The target is a PAS domain-containing protein from Alphaproteobacteria, and the sequence here may be just one domain of it. The binding site spans a helical stretch near the start of the chain, several strands and their adjoining loops.

Target sequence: MSLKRSFRAELELSQSVIDSLPEAVAVFSPAGRLVVSNNAYAALWGSDPSTMLGEMFLSEASRDWQDQCTPSPVWDDLRDFATRRHDRAEWTVDLTLLDGRGLRCRVTPLAGGATLCAFSVQGAALPADDAAQAVRAH

The binder is a nanobody (VHH) with three binding loops, CDR1 to CDR3. Residues are numbered sequentially along each chain, not by an antibody scheme.

Starting nanobody: QVQLVESGGGLVQAGGSLRLSCVVSGSVFDVILMGWYRQAPGKQRELVAAIIGKGLTTYVDSVKGRFTISKDNAKKTVYLQMNSLKPEDTADYFCNLLQLDDGLGPVWGQGTQVTVSS

The two are predicted to dock like this:
């Protein structure tokens, strides 16, 4: 039916908007399940949730992110924030990827309890040797 | 139930300005995307501008620097400020809202016509 095709096209259009962002975006349900991600997310973190078996939760995804960044206390705070029901305000944190690039993570609570994470790369990647050295310095 | 009502369209001379408004009524919760789209006669609906989350914005290249999307959460309203209008901006403009839910698609308004005369 014409309506069914139009509805599917509108869903694809919304995904294409999210895919047009230079920021890596991930949206997690109130239960912590990844429900939306974009092409920049896959490019940044090296995995595409749409091709993975099973569901991905923020607890697992954030450990993968954590393993690609220099040490930071933020990761436990993020996991706790994502399941918190009250007193959730937007916040940002600046991180450093193991390859030396700066990364700004913006964590945005949505009104129904979902959490939107947006990652913006702040600088050019260092060569691999320099990235390894940078990790030891931090 | 969520409803979107667009307003602010009309006839304007090339180089002019218009401000579109989209008033959201009903309960919304996990809004992922709020956006403006347009559809010219005989063409597919295309993105104009969108807000993702609370402040990430994106624009189609043809409107960058001329159009600005914004929202006022207290008024439950999304705006599109359109400056330096061109005849090729002539279209029906539609507001759109995508929220996290269990199988409902995007919510659309009824549209508002913008006509830019040369």
């Amino acid at each position: 039916m014409s309506l069914k095709r139009s509805f599917r096209a509108e869903l694809e259009l919304s995904q294409s908007v999210i895919d047009s962002l230079p920021e890596a975006v991930a949206v997690f349900s109130p239960a912590g399940r990844l429900v939306v991600s974009n092409n920049a997310y896959a490019a940044l973190w090296g995995s595409d949730p749409s091709t993975m078996l099973g569901e991905m939760f923020l607890s697992e995804a954030s450990r993968d992110w954590q393993d690609q960044c220099t040490p930071s206390p933020v990761w436990d705070d993020l996991r706790d924030f994502a399941t918190r029901r009250h007193d959730r305000a937007e916040w940002t944190v600046d991180l450093t990827l193991l390859d030396g690039r700066g990364l700004r993570c913006r964590v945005t609570p949505l009104a129904g309890g979902a959490t939107l994470c947006a990652f913006s790369v702040q600088g050019a990647a260092l060569p691999a040797d320099d990235a390894a050295q940078a990790v030891r310095a931090h | 139930q969520v409803q979107l009502v667009e307003s602010g369209g009309g006839l304007v001379q090339a180089g002019g300005s218009l401000r579109l408004s989209c008033v959201v009524s009903g309960s919304v919760f996990d809004v992922i995307l709020m956006g403006w789209y347009r559809q010219a006669p005989g063409k597919q609906r295309e993105l104009v501008a969108a807000i993702i989350g609370k402040g990430l914005t994106t624009y189609v290249d043809s409107v960058k620097g001329r159009f600005t999307i914004s929202k006022d959460n207290a008024k439950k309203t999304v705006y599109l400020q359109m400056n330096s209008l061109k005849p090729e901006d002539t279209a029906d403009y539609f507001c759109n809202l995508l929220q996290l839910d269990d199988g409902l698609g995007p919510v659309w308004g009824q549209g508002t016509q913008v006509t830019v005369s040369s």

At the outset, the binder's Asp30 in CDR1 hydrogen-bonds to the backbone of target Gly112, Gly113 and Ala114. CDR2 lies against target Leu21, Glu23 and Thr108, while framework residues cover Glu10, Leu13 and Val17 on the target helix. All structures and outcomes here are computed, and none has been confirmed by experiment. Each candidate is an edit to the current lead, the best binder so far.

Is Val28Ile likely to hurt the interaction with the target?

Result: Yes, it is predicted to hurt, and the starting design remains the lead. Neither side chain at this CDR1 position touches the target consistently. The neighbouring binder residue Phe29, however, loses its backbone hydrogen bond to target Ala111 and its packing against Gly112, so the cost may come indirectly from a shift in the loop.

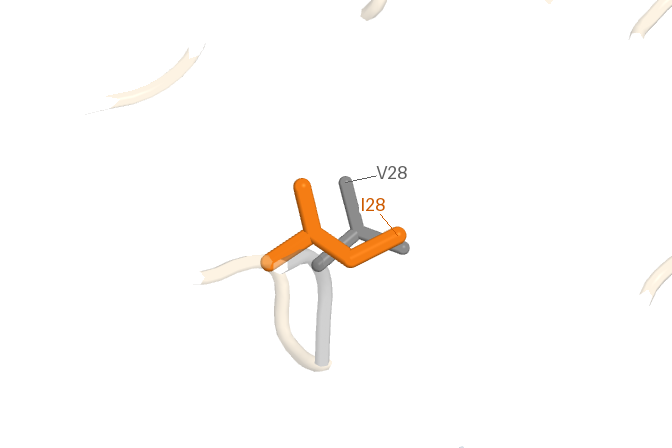
Val28Ile, with the old side chain gray and the new one orange; target residues, blue in these close-ups, are too distant to appear here. The close-ups each come from a single predicted structure, whose polar contacts are dashed; the text follows the consensus of the predictions, so the two can differ.

How does Ile32Lys affect the binder compared with the current lead?

Result: It is predicted to underperform by a wide margin. The binder's Ile32, in CDR1, sits at the edge of contact with target Ile18, Val27 and Val36. With lysine, no reliable bound arrangement emerges. A plausible reason is that this hydrophobic patch cannot compensate a charged group for the water it must shed.

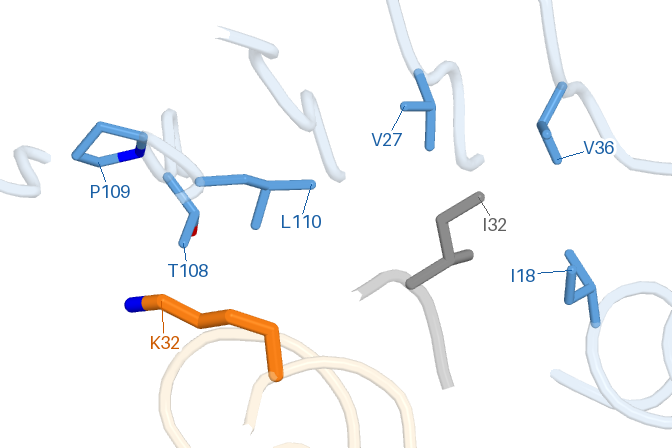
Ile32Lys laid onto the earlier design's pose, with target Ile18, Val27, Val36 and Leu110.

Does Phe29Leu damage the interface?

Result: No, binding likely holds, and the lead is unchanged. Leucine keeps this CDR1 residue's backbone hydrogen bond to target Ala111 and its packing on Gly112, and adds a backbone bond to Gly112. Such bonds need no particular side chain, which may be why the aromatic ring is dispensable.

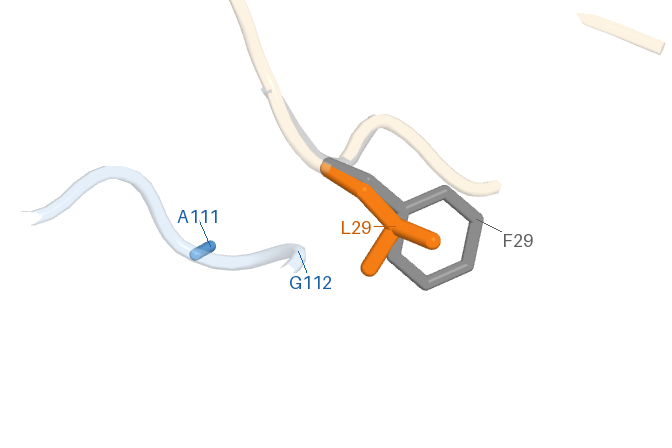
Phe29Leu beside target Ala111 and Gly112.

How does Lys54Ser stack up against the current lead?

Result: It comes out ahead in predicted binding and becomes the lead. The CDR2 lysine rests on target Thr108, whereas serine only grazes Glu90, Arg106, Thr108 and Leu116. Elsewhere, binder Leu33 gains packing on target Ile18. Removing a long, positive side chain near the target's Arg106 may let the binder settle more comfortably.

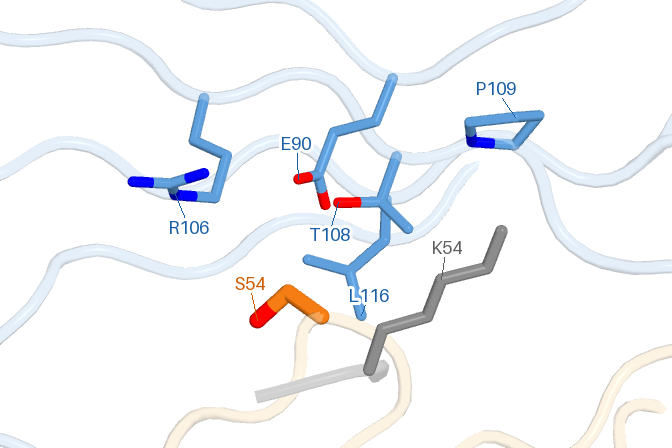
Lys54Ser with target Glu90, Arg106, Thr108 and Leu116.

With Ser54 in place, is Phe29Leu likely to make the binder stickier?

Result: No, predicted binding is about the same, and the edit is not kept. Leucine retains the backbone bond to target Ala111 and adds packing on Ala111 and Gly112, but binder Leu33 loses its contact with target Ile18. The gain and loss may offset each other.

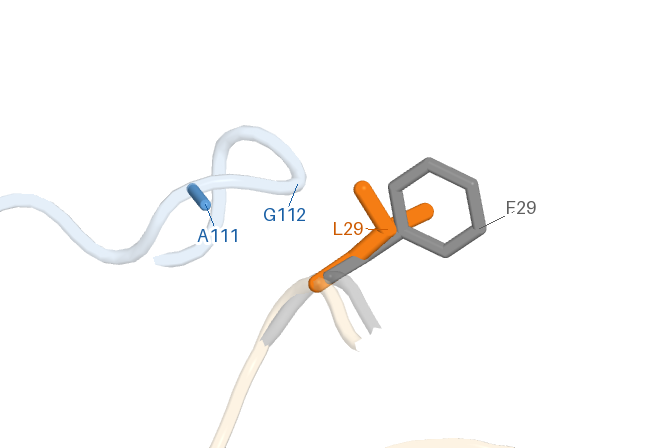
Phe29Leu in the Ser54 design, next to target Ala111 and Gly112.

Would Val28Ile hurt the interaction in the Ser54 design?

Result: No, the interaction probably stays the same, so the lead stands. Position 28 again has no lasting contact with the target, although binder Leu33 slips away from target Ile18. The earlier penalty does not recur, which suggests that it depends on the rest of the binder.

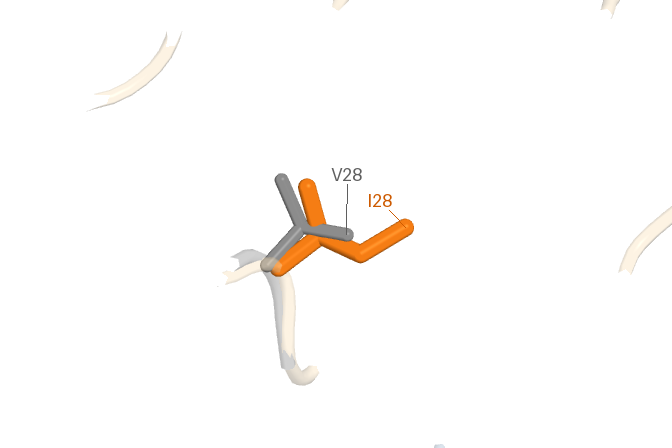
Val28Ile in the Ser54 design, with no target residue near enough to draw.

How does Pro106Ala compare with the current lead?

Result: It probably outperforms the lead, and it is carried forward. The CDR3 proline packs against target Glu10, which alanine hardly reaches. Other CDR3 residues engage, with binder Leu98 meeting target Ser14 and binder Leu104 meeting target Val36, while binder Phe29 loses its backbone bond to target Ala111. Proline restricts the backbone, so replacing it may free the loop to place its leucines against the target.

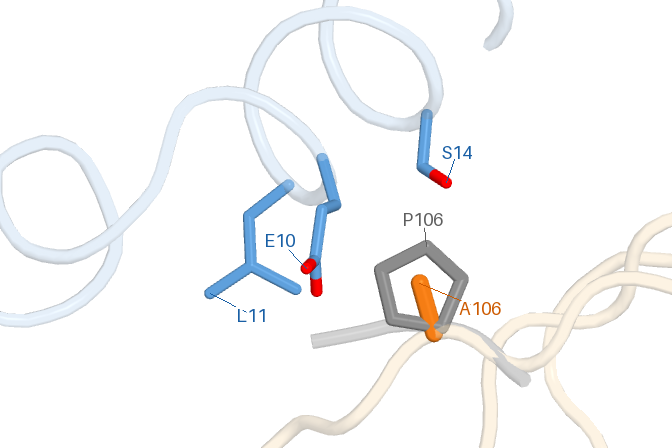
Pro106Ala alongside target Glu10, Leu11 and Ser14.

Does Phe29Leu damage the interface of the Lys54Ser/Pro106Ala design?

Result: No, binding is expected to hold, and Phe29 stays. In this lead, phenylalanine only brushes target Ala111 and Gly112. Leucine packs on both and restores the backbone bond to Ala111. That these contacts bring no advantage suggests they contribute little.

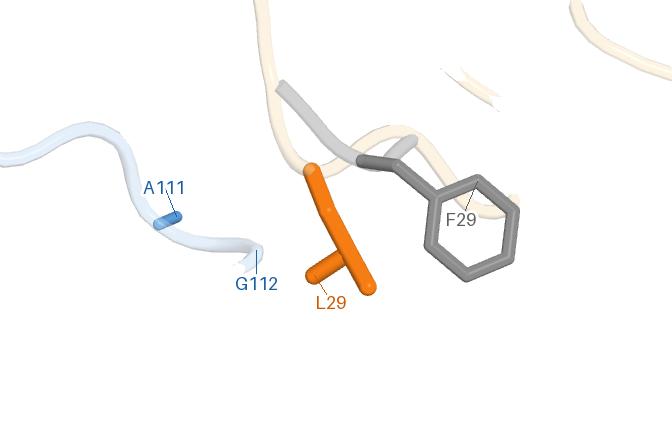
Phe29Leu in the Ser54/Ala106 design, with target Ala111 and Gly112.

Where does Leu98Ile stand against the current lead?

Result: It falls behind in predicted binding and is dropped. Both side chains pack on target Ser14 from CDR3, so the contacts do not explain the difference. Isoleucine branches closer to the backbone and may fit less well against the target helix.

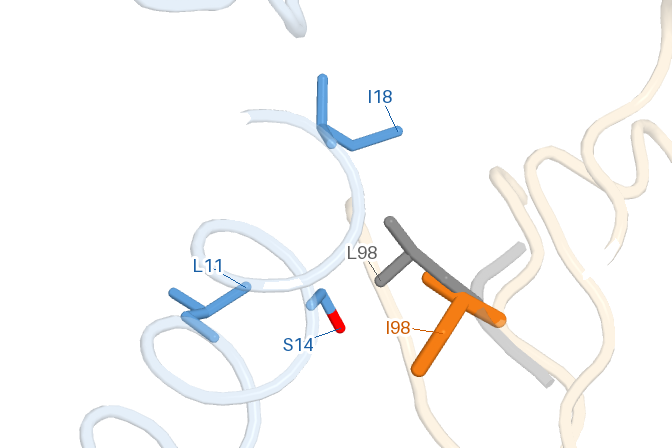
Leu98Ile facing target Leu11, Ser14 and Ile18.

Is Gly53Leu likely to strengthen the binder's grip?

Result: No, the grip is predicted to be far weaker. The CDR2 glycine lies just within reach of target Thr108, Leu110 and Leu116. Leucine packs on target Val25 and Leu116, and binder Ile52, Leu56 and Trp108 gain contacts with target Val17, Leu21 and Glu10, respectively.

However, binder Ile52 leaves target Leu116, and binder Thr58 loses both its hydrogen bond to target Ser20 and its packing on Leu21. There seems to be too little room for leucine without displacing the loop.

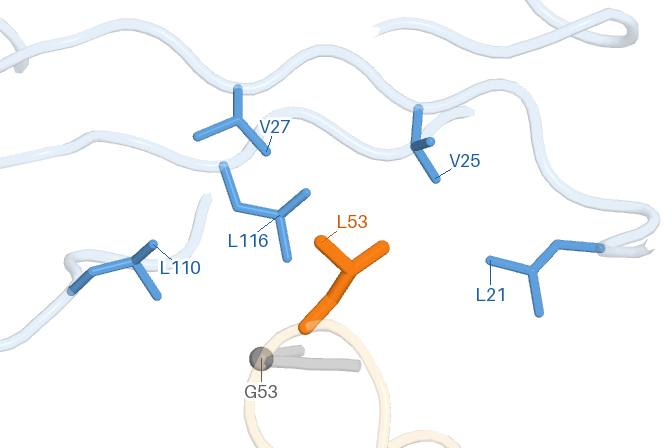
Gly53Leu among target Leu21, Val25, Val27, Leu110 and Leu116.

Is Leu100Phe likely to harm the interaction?

Result: No, the modelled interaction is essentially unchanged, and Leu100 remains. This CDR3 leucine lies against target Ser29 and Val35. Phenylalanine keeps both contacts and extends to Pro30. The spot appears to accept a larger hydrophobic group without rewarding it.

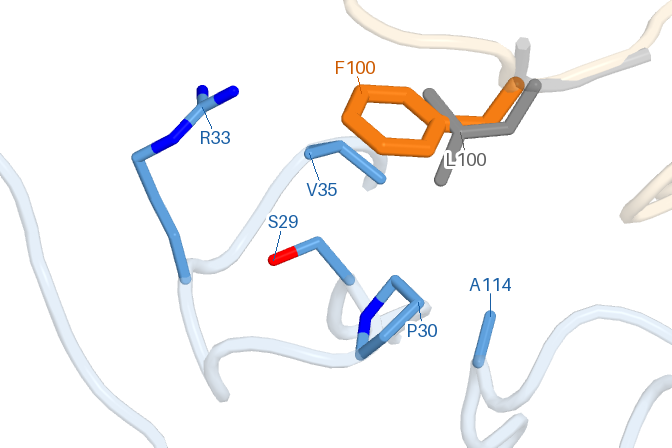
Leu100Phe against target Ser29, Pro30 and Val35.

What effect does Val28Ile have on the Lys54Ser/Pro106Ala design?

Result: It probably matches the lead and is not adopted. Neither valine nor isoleucine settles against the target. Binder Tyr37, in the framework, picks up packing on target Leu13, but with no evident benefit.

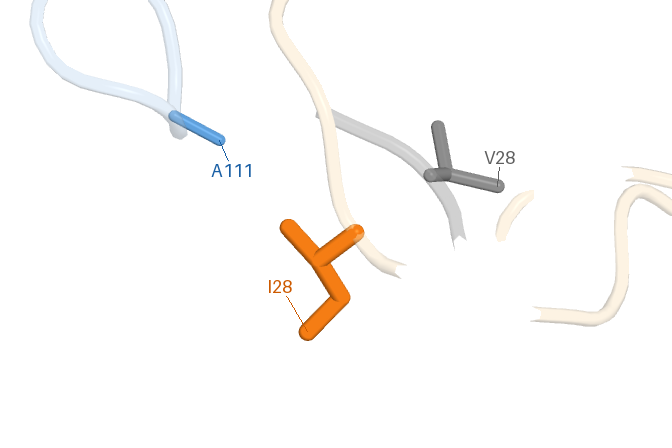
Val28Ile in the Ser54/Ala106 design, near target Ala111.

Does Gly105Ile disrupt the interface?

Result: No, binding likely holds, and the lead stays as it is. The CDR3 glycine skims target Leu11, while isoleucine finds no stable partner. The added bulk is presumably tolerated because it stays clear of the interface.

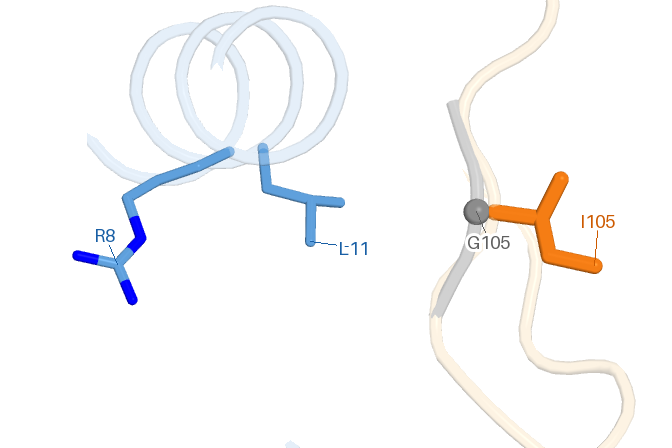
Gly105Ile near target Arg8 and Leu11.

How does Leu98Glu measure up to the current lead?

Result: It is predicted to fall far behind. Leucine rests on target Ser14, but the glutamate variant yields no dependable binding pose. A negative charge probably fits poorly beside the target's hydrophobic Leu11 and Ile18 and acidic Glu10. Together with the isoleucine result, this suggests that the position needs both nonpolar character and the right shape.

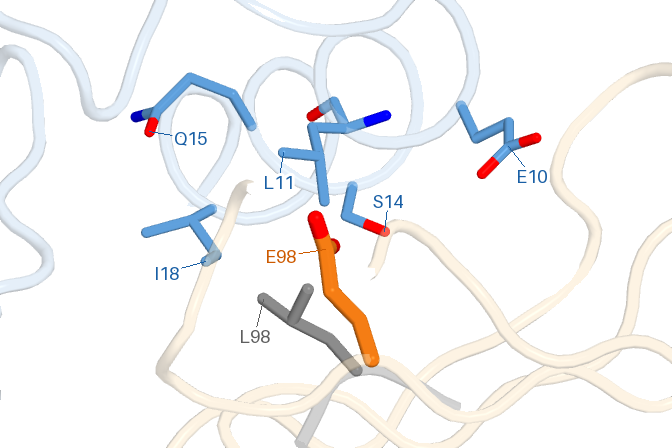
Leu98Glu laid onto the earlier design's pose, with target Glu10, Leu11, Ser14 and Ile18.

Is Gly53Arg likely to make the binder stickier?

Result: No, it is likely much less sticky. In place of glycine's glancing contacts, arginine packs on target Leu110, and binder Ile52 again loses target Leu116. Since hydrophobic leucine and charged arginine both fare badly, the likeliest shared problem is bulk, or a backbone shape that needs glycine.

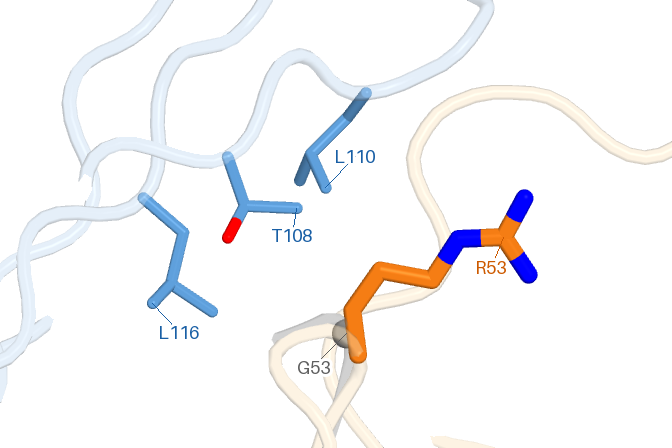
Gly53Arg with target Thr108, Leu110 and Leu116.

Would Gly55Val hurt the interaction?

Result: No, it is predicted to help, and this candidate becomes the lead. The CDR2 glycine has no regular target partner, whereas valine packs on target Arg106, whose long side chain offers some nonpolar surface. Binder Ser54 also gains a hydrogen bond to target Glu90, so valine may steady the loop in a useful position. Binder Ile52 loses target Leu116 here too, so that loss alone is unlikely to explain the results at position 53.

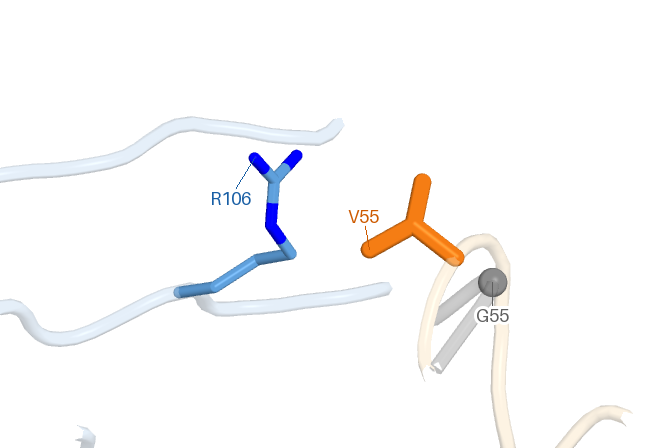
Gly55Val beside target Arg106.

How does Phe29Leu affect the Lys54Ser/Gly55Val/Pro106Ala design?

Result: It probably matches the lead, and phenylalanine is retained. Leucine again replaces a faint touch on target Ala111 and Gly112 with packing on both and a backbone bond to Ala111. In every setting tried, the two side chains appear interchangeable.

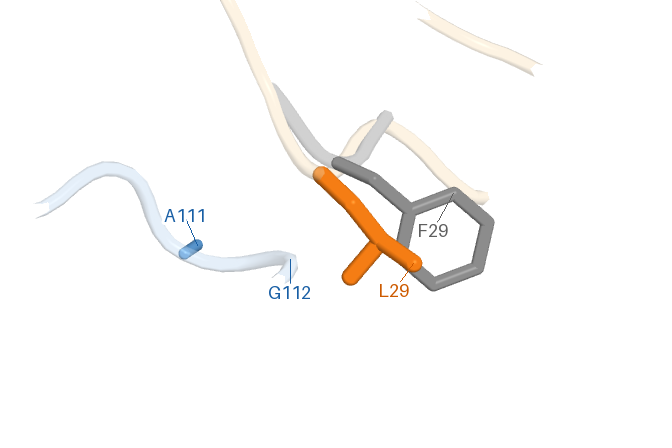
Phe29Leu in the Ser54/Val55/Ala106 design, with target Ala111 and Gly112.

The best design overall is Lys54Ser/Gly55Val/Pro106Ala. It is predicted to bind far better than the starting nanobody, and its interface is modelled with confidence.

Final nanobody: QVQLVESGGGLVQAGGSLRLSCVVSGSVFDVILMGWYRQAPGKQRELVAAIIGSVLTTYVDSVKGRFTISKDNAKKTVYLQMNSLKPEDTADYFCNLLQLDDGLGAVWGQGTQVTVSS

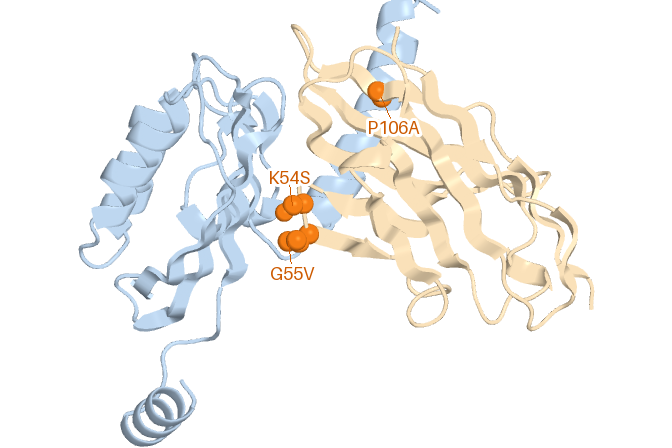
The final complex, with the target pale blue, the binder pale orange and the side chains changed from the start shown as orange spheres.

For this target, the predictions favor a largely hydrophobic binding surface with well-placed hydrogen bonds. Binder Leu33, Leu47, Leu98 and Trp108 cover the target helix at Leu13, Ser14, Val17 and Ile18. Binder Ile52, Leu56 and Thr58 gather around target Leu21, while binder Ile32, Leu100 and Leu104 meet target Val27, Val35 and Val36. Binder Asp30 hydrogen-bonds to the target backbone from Gly112 to Ala114. Of these binder positions, only 32, 98 and 100 are tested by edits, so the case for the others rests on modelled contacts.

Among the side chains tried, the predictions favor isoleucine at binder position 32, leucine at 98, and either leucine or phenylalanine at 100. In CDR2, they favor glycine at 53, a small polar serine at 54 to reach target Glu90, and a compact valine at 55 against target Arg106. In CDR3, they prefer alanine to proline at 106. The edits at binder positions 28, 29 and 105 offer no predicted gain. The changes to avoid are lysine at 32, glutamate or even isoleucine at 98, and bulky side chains at 53.